# A nanobody interface with Protein Smf

## The starting design

The starting design is a nanobody (VHH) modelled against Protein Smf from *Geodia barretti*, possibly a single domain of that protein. All structures and binding effects described here come from computation, not measurement.

Target sequence: MTTSTDQAKYWVAFNRISTIGRARFAILESYFGDLETAWRAGSSDLAAAGLDQRSVRAIVSRRPSISPDAEWERLEKLGIDAITVRDPAYPSLLREVYDYPPVLYVKAQYPA

Starting nanobody: QVQLQESGGGLVQAGGSLRLSCAASGSISSIYAMGWYRQAPGKEREFVAGINWNGITFYADSVKGRFTISRDNAKNTVYLQMNSLKPEDTAVYYCAVFVPLDDGSLGSRPVFSLYWGQGTQVTVSS

Backbone model:
């Protein structure tokens, strides 16, 4: 499934939270269906998804200060592409590294 | 600051082989990953094969068993051995290099510079 721009900003937002790596992205995606729904979930639903209490507290405490739209606008302003692990452009070789980044941040350099 | 020089493309009959190479030069502190993408007319650029900093190789499903990627670390060069070529492999093949960019723009989240080569044409006749 390709991650749309409307969904990618929630991946970027969750990626701002240091305890949320590849395994916890998978938990959230599996339980909520998409990261937008997960971003709106309360602490009891986050726990029901299978997240540990440290991760639940990190999400609840950090997300009021994180705007997915603002994060996306900053990436655009900086010329940075955010490539999620669900994006076909995500290099396949990176998915096989044990601790692959769920979001890859890239500045493209074109030939002269 | 990084230049990529691709070579080895050409015209070959189906079932034949080609070996592509891509040498990276310039101001390179480190290389996170190198690889090959390809773009056929009217299609989007797609991943073909890659090799990361620790030597692990990966391939698109469409080329597994036929293509082999390898690297010469001393020369910052990556090679793509393409065997059992098919007409659907016809495309411009682009070298891509991921170089860490430590500018702090995203705090602790790493950012990479992605450099592209100019492309080399591979044409497989039936």
């Amino acid at each position: 499934m390709t991650t749309s721009t409307d969904q990618a900003k929630y991946w970027v937002a969750f990626n701002r939270i240091s305890t949320i790596g590849r395994a916890r992205f998978a938990i959230l995606e599996s339980y909520f269906g998409d990261l937008e729904t997960a971003w709106r979930a309360g602490s009891s639903d986050l726990a029901a998804a299978g997240l540990d209490q440290r991760s639940v507290r990190a999400i609840v405490s950090r997300r009021p200060s994180i705007s997915p739209d603002a994060e996306w606008e900053r990436l655009e302003k900086l010329g940075i592409d955010a490539i999620t692990v669900r994006d076909p452009a995500y290099p396949s070789l990176l998915r096989e590294v044990y601790d692959y980044p769920p979001v890859l941040y890239v500045k493209a350099q074109y030939p002269a | 600051q990084v230049q990529l020089q691709e070579s080895g493309g050409g015209l070959v009959q189906a079932g034949g082989s080609l070996r592509l190479s891509c040498a990276a030069s310039g101001s390179i502190s480190s290389i996170y990953a190198m690889g090959w993408y390809r773009q056929a007319p009217g299609k989007e650029r797609e991943f073909v094969a890659g090799i990361n900093w620790n030597g692990i190789t990966f391939y698109a499903d469409s080329v597994k068993g036929r293509f082999t990627i390898s690297r010469d670390n001393a020369k910052n060069t990556v090679y793509l051995q393409m065997n059992s070529l098919k007409p659907e492999d016809t495309a411009v093949y682009y070298c891509a290099v991921f170089v860490p960019l430590d500018d702090g723009s995203l705090g602790s989240r790493p950012v990479f510079s992605l450099y592209w080569g100019q492309g080399t044409q591979v044409t497989v006749s039936s």

Numbering is sequential along each chain rather than following an antibody scheme. Target residues are labelled as such; all others belong to the nanobody.

CDR3 runs along the target's Leu104–Val106 strand and the loop after it, with Phe112, Leu114 and framework Trp116 making backbone hydrogen bonds. Leu106 and Val111 lie against target Ile80 and Tyr105, while Asp103 and Arg109 form salt bridges with target Lys107 and Glu71, respectively. Tyr32, Ala33, Phe47, Asn52 and Phe58 cover a helical patch around target Leu93. Each mutant is made from, and compared with, the best design so far, called the incumbent.

## CDR3 and the helical patch

Versus the incumbent, the mutant combining L106I, R109G and L114Y is probably the weaker binder. Ile106 keeps the contact with target Tyr105 but loses Leu75 and Ile80. Gly109 gives up arginine's salt bridge and its hydrogen bond to target Tyr105. The nanobody also moves, and Tyr114 lacks leucine's backbone bonds to target Lys107 and Gln109. Any of these losses could contribute.

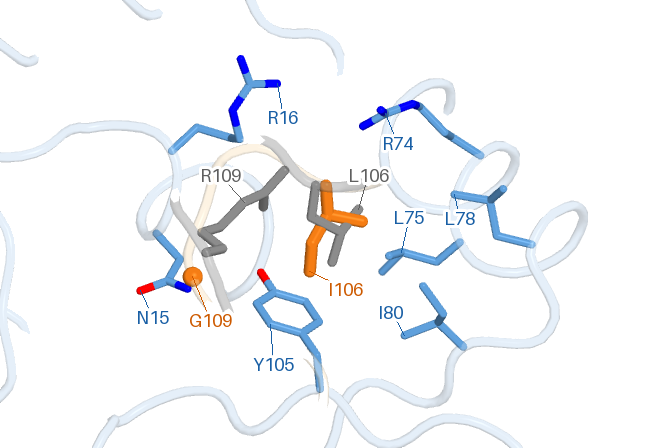
L106I and R109G near target Arg16, Leu75, Ile80 and Tyr105, with old side chains in gray, new ones in orange and target residues in blue. The close-ups each come from a single predicted structure, whose polar contacts are dashed; the text goes by what most predictions agree on, which may be fewer bonds.

The predicted consequence of A33V, G50L and I51L together is weakened binding. Val33 in CDR1 loses alanine's contact with target Leu93. In CDR2, positions 50 and 51 no longer graze that leucine, although Leu50 reaches target Ala89. Framework Phe47 also leaves target Ser92. Poorer coverage of the helix is a plausible cause, but no single change can be blamed.

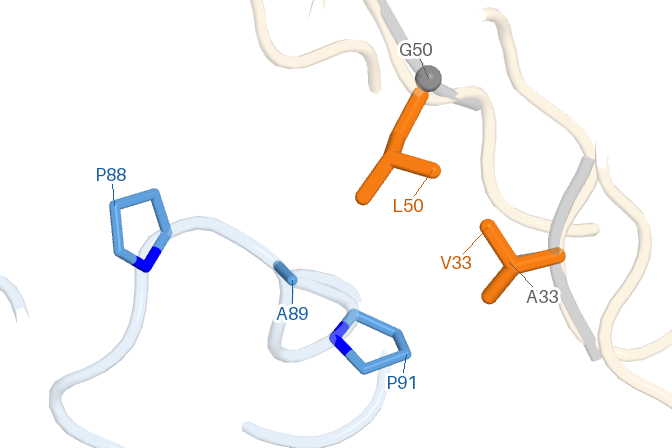
G50L and A33V near target Pro88, Ala89 and Pro91, with the old binder laid onto the new pose.

What W53S, V99R and S105T do, in the model, is leave binding about as it was. Positions 53 and 99 stay clear of the target before and after, which may explain their tolerance. Thr105 in CDR3 still touches target Leu78 and adds a backbone hydrogen bond to target Arg74, while the Asp103 salt bridge and Asn52's contact with target Leu93 disappear.

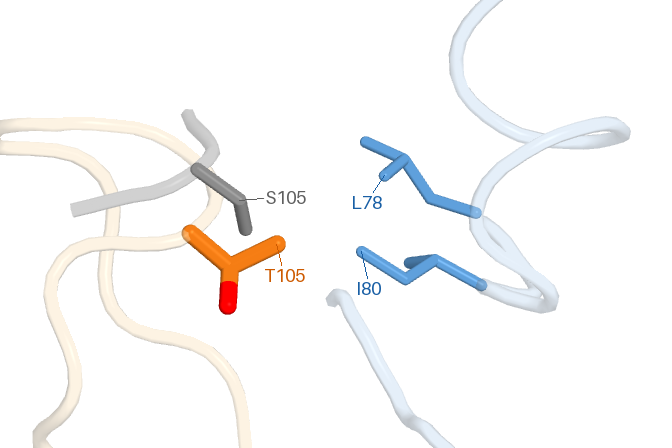
S105T beside target Leu78 and Ile80.

Compared with the incumbent, the F58D mutant is probably the stronger binder. Phe58 in CDR2 rests against target Ser92, Leu93 and Glu96. Aspartate keeps the Leu93 contact and hydrogen bonds to Ser92, suggesting that a small polar group suits this partly polar surface better than a ring. F58D is carried forward.

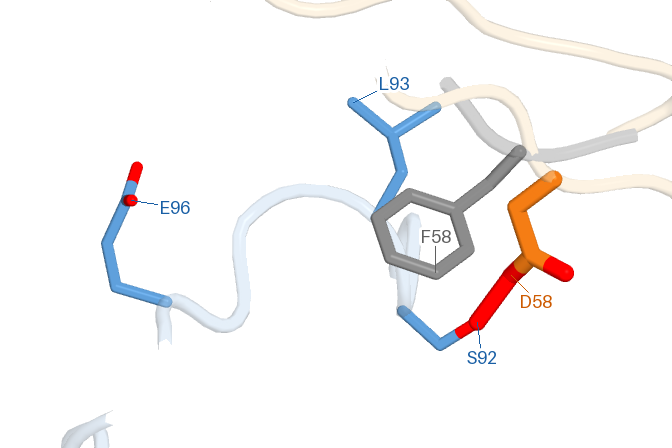
F58D beside target Ser92, Leu93 and Glu96.

The expected consequence of L114Y alone is weakened binding. Tyrosine retains leucine's contact with target Val106 and its backbone bonds, and adds contacts with target Lys107 and Ala108. However, Trp116 loses its backbone bond to target Gln109. In this arrangement, the larger ring may disturb the end of the backbone pairing.

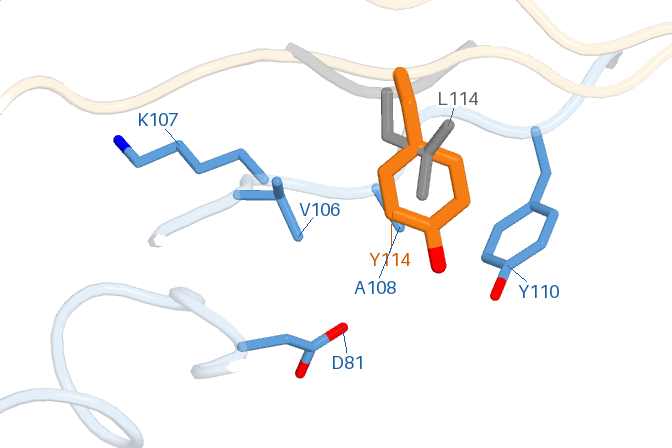
L114Y beside target Val106, Lys107 and Ala108.

According to the prediction, A33W leaves binding essentially unchanged. Ala33 only brushes target Leu93 and Leu94 in the incumbent, whereas tryptophan settles against target Pro91. There appears to be room for a large side chain, but this ring brings no net benefit.

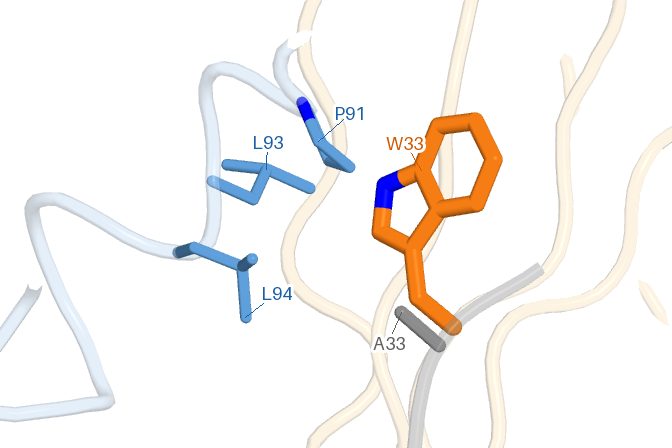
A33W near target Pro91, Leu93 and Leu94.

Versus the incumbent, the N52V mutant is probably an equally good binder. Asn52 in CDR2 lightly touches target Leu93 and Glu96, while valine makes firmer nonpolar contact with target Leu93 and Val97. The contacts do not explain why this yields no gain, and Asn52 stays.

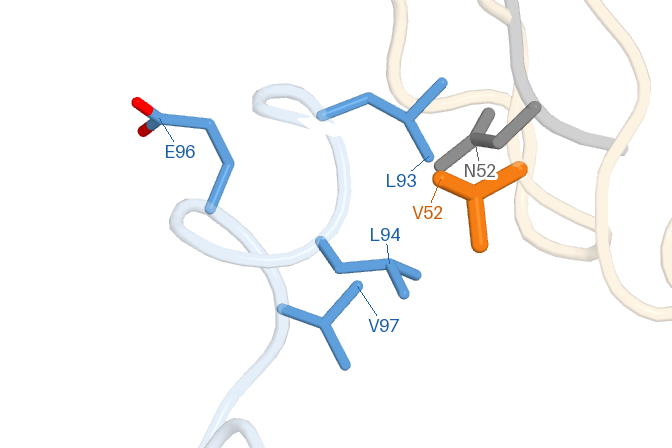
N52V near target Leu93, Glu96 and Val97.

## The central strand and its surroundings

The computed consequence of L101N is preserved binding. Leu101 in CDR3 leans on target Lys107, which the polar asparagine only skims. That contact seems to contribute little.

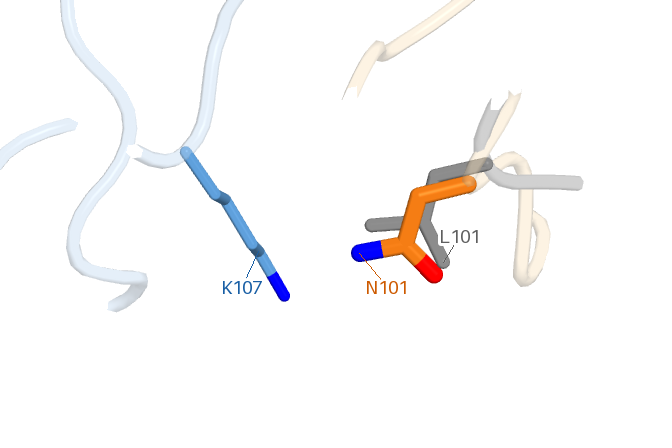
L101N beside target Lys107.

The combination of G50F, F98Y and S105D is predicted to reduce binding. Phe50 gains contact with target Pro91 and Leu93, and Asp105 keeps the backbone bond to target Arg74. In CDR3, however, Phe98's contacts with target Pro91, Leu94 and Val106 fade or vanish with tyrosine, and the Asp103 salt bridge breaks. A hydroxyl may fit this nonpolar patch poorly, though its effect is not isolated.

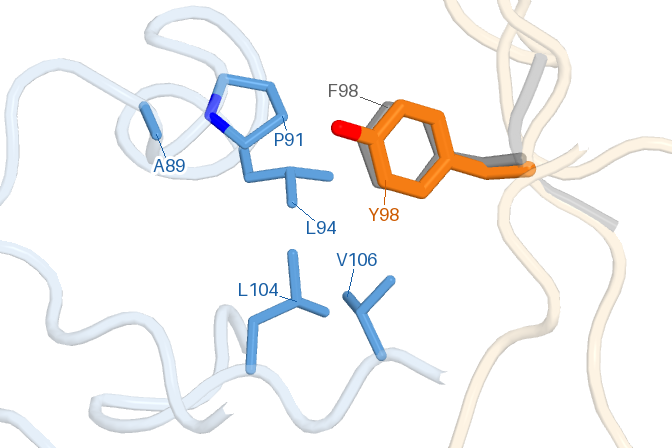
F98Y near target Pro91, Leu94, Leu104 and Val106.

Against the incumbent, the F112N mutant is likely the weaker binder. The backbone bonds to target Tyr105 and Lys107 survive, but the ring's contact with target Leu104 is gone. Backbone pairing evidently benefits from a hydrophobic side chain covering the strand.

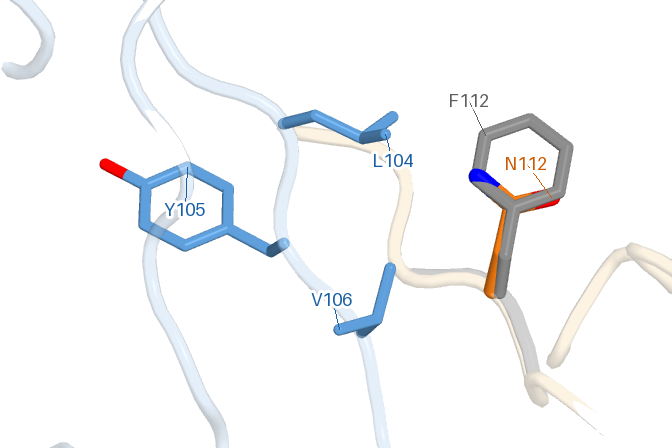
F112N beside target Leu104, Tyr105 and Val106.

The modelled consequence of D58V is weakened binding. Valine touches target Ser92 and Leu93 but cannot make aspartate's hydrogen bond to the serine. Since both phenylalanine and valine fare worse than aspartate, polarity seems to matter more here than size alone.

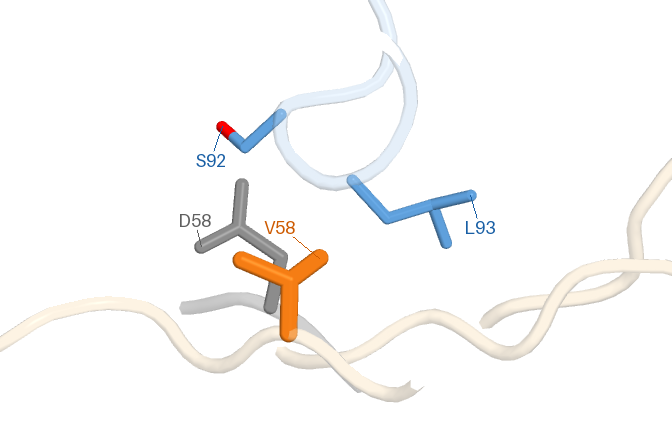
D58V beside target Ser92 and Leu93.

What V111Y is expected to do is reduce binding. Val111 fits against target Ile80, Tyr105 and Val106. Tyrosine loses the Val106 contact, and the Asp103 salt bridge also disappears. The site probably favors a compact side chain.

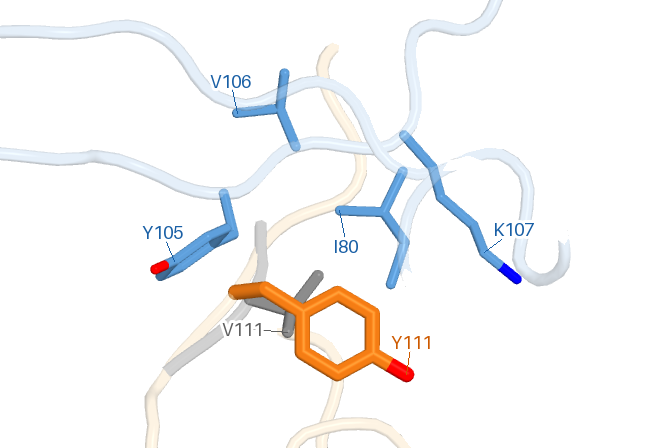
V111Y among target Ile80, Tyr105, Val106 and Lys107.

Relative to the incumbent, the L106K mutant is probably the weaker binder. Leucine lies against target Leu75, Ile80 and Tyr105, whereas lysine finds no lasting partner. Asp103, Ser105 and Arg109 also lose polar links to the target. A charge seems ill suited to this hydrophobic cluster and may unsettle the surrounding loop.

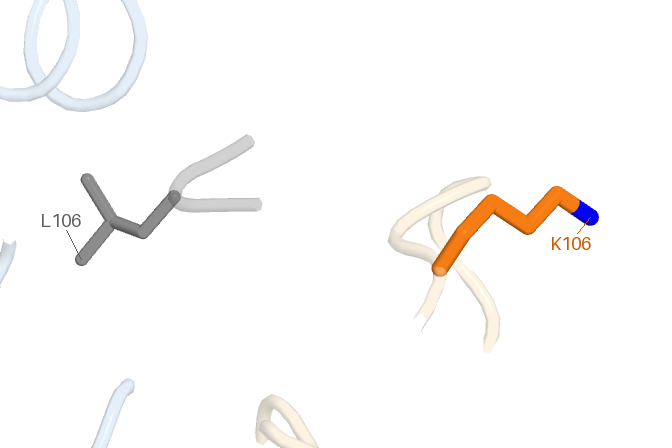
L106K, with the old binder laid onto the new pose and no target residue near enough to draw.

## The CDR3 loop and its flanks

The predicted consequence of Y115Q is weakened binding. Both tyrosine and glutamine touch target Gln109, so the contacts offer no clear explanation. The ring may provide a broader surface or help support the end of CDR3.

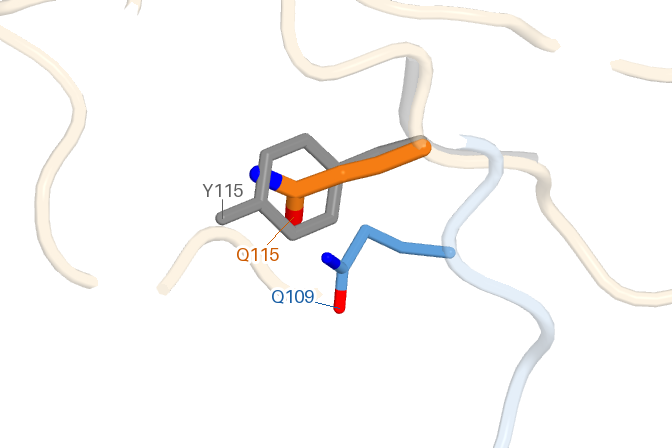
Y115Q beside target Gln109.

In the model, P110G reduces binding. Proline makes only marginal contact with target Tyr105, and glycine gains a backbone bond to it. Yet Arg109 loses its own hydrogen bond to that tyrosine, and Val111 leaves target Ile80. Proline's rigidity probably helps hold its neighbors in place.

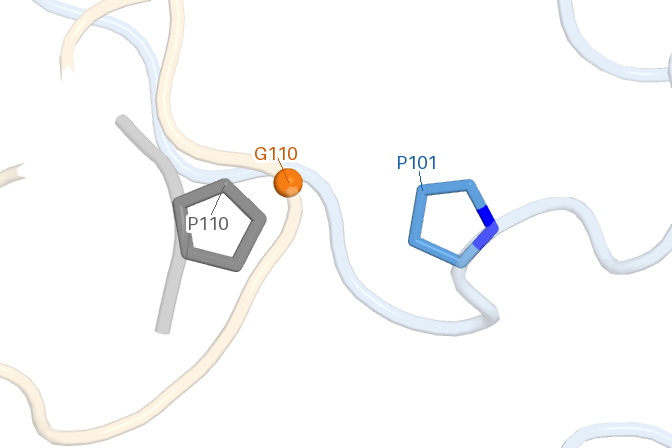
P110G with target Pro101.

Versus the incumbent, the mutant with S105T alone is probably an equally good binder. Threonine keeps the backbone bond to target Arg74 and adds contact with target Leu78 and Ile80, plausibly through its methyl group. The Asp103 salt bridge is lost, so the effects may cancel, or both may be minor. Ser105 stays.

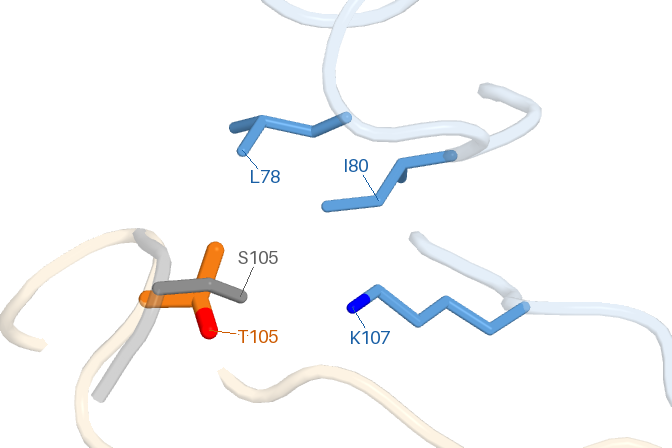
S105T near target Leu78, Ile80 and Lys107.

The computed consequence of A33L, L106V and L114Y together is strengthened binding. The nanobody settles into a different position, with Leu33 against target Pro91 and Leu93, where alanine made little contact. Val106 keeps target Leu75 and Tyr105 but loses Ile80. Tyr114 gives up leucine's backbone bonds and just reaches target Pro91 and Gln109.

Elsewhere, Arg109 gains a hydrogen bond to the backbone of target Asn15, while Phe98 leaves target Pro91 and the polar links of Asp103 and Ser105 disappear. Because L114Y was unfavorable alone, the gain may depend on the new arrangement, and no single change can be credited. All three are carried forward.

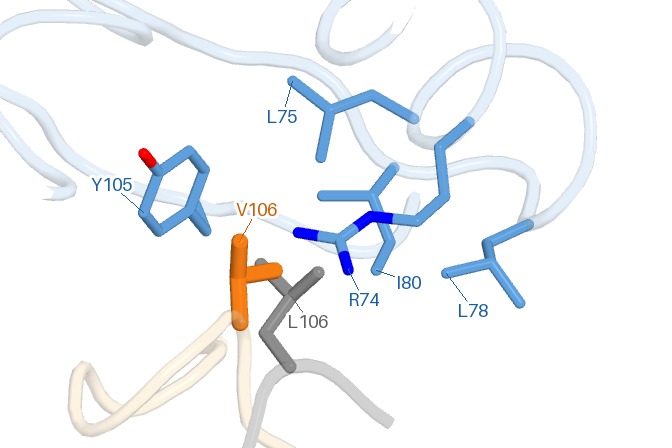
L106V near target Leu75, Ile80 and Tyr105.

What F98L is predicted to do is boost binding. Phenylalanine presses against target Leu104 and Val106, whereas leucine only grazes target Leu94 and Leu104. Meanwhile, Tyr114 gains contact with target Val106 and Gln109, and Asn52 with target Leu93. The smaller side chain may let these residues seat more closely. F58D and the preceding three changes remain, and F98L joins them.

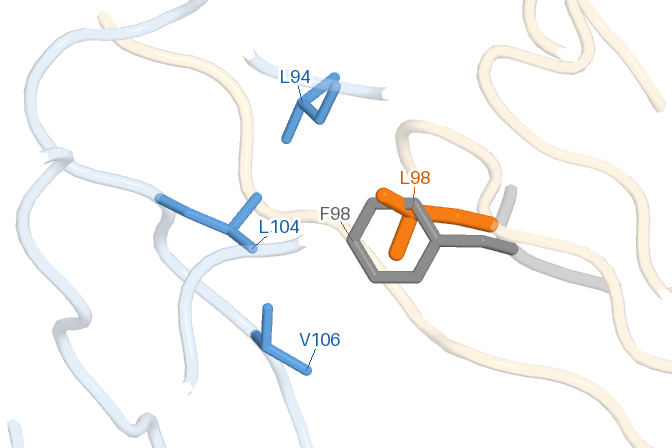
F98L near target Leu94, Leu104 and Val106.

Compared with the incumbent, the Y114L reversion is probably a far weaker binder. Leucine keeps the contact with target Val106 and restores the backbone bonds of positions 114 and 116. However, Asn52 loses its hydrogen bond to the backbone of target Leu93 and its contact with target Val97, while Asp58 comes close to the like-charged target Glu96. Leucine appears to favor the original pairing at CDR2's expense, so the preferred residue here depends on the rest of the interface.

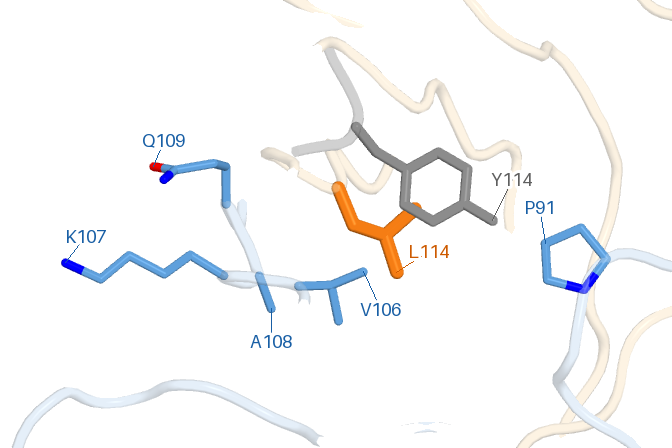
Y114L near target Val106, Lys107 and Gln109.

## The final design

The best design carries A33L, F58D, F98L, L106V and L114Y. It is predicted to bind far better than the starting nanobody, and its interface is modelled with confidence.

Final nanobody: QVQLQESGGGLVQAGGSLRLSCAASGSISSIYLMGWYRQAPGKEREFVAGINWNGITDYADSVKGRFTISRDNAKNTVYLQMNSLKPEDTAVYYCAVLVPLDDGSVGSRPVFSYYWGQGTQVTVSS

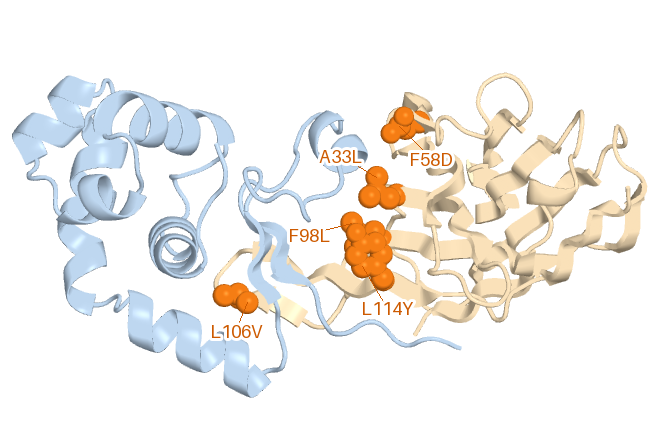
The whole final complex, with the target in pale blue, the binder in pale orange and side chains that differ from the start as orange spheres.

## What this target wants from a binder

Along the central strand, the predictions favor backbone pairing with target Tyr105 and Lys107, supported by hydrophobic side chains. Phe112 covers target Leu104, compact Val111 meets target Ile80 and Tyr105, and an aliphatic residue at 106 meets target Leu75. Pro110 and Tyr115 are worth keeping. Arg109, never changed alone, ends up hydrogen bonding to target Asn15, Ile17 and Ile20.

At the helical patch, the favored design places Tyr32, Leu33 and Ile56 over target Leu93 and its neighbors, while Asn52 and Asn54 bond to the target backbone. Aspartate is preferred at 58, although its bond to target Ser92 is absent from the final model. With Leu33 and Val106 present, the predictions favor leucine at 98 and, strongly, tyrosine at 114.

They disfavor a positive charge at 106, glycine at 110, a bulky ring at 111, a small polar residue at 112 and Tyr114 introduced alone. Positions 53, 99, 101 and 105 appear more tolerant. Added contacts do not by themselves improve predicted binding, so each change is best judged by how the strand and the helical patch are engaged together.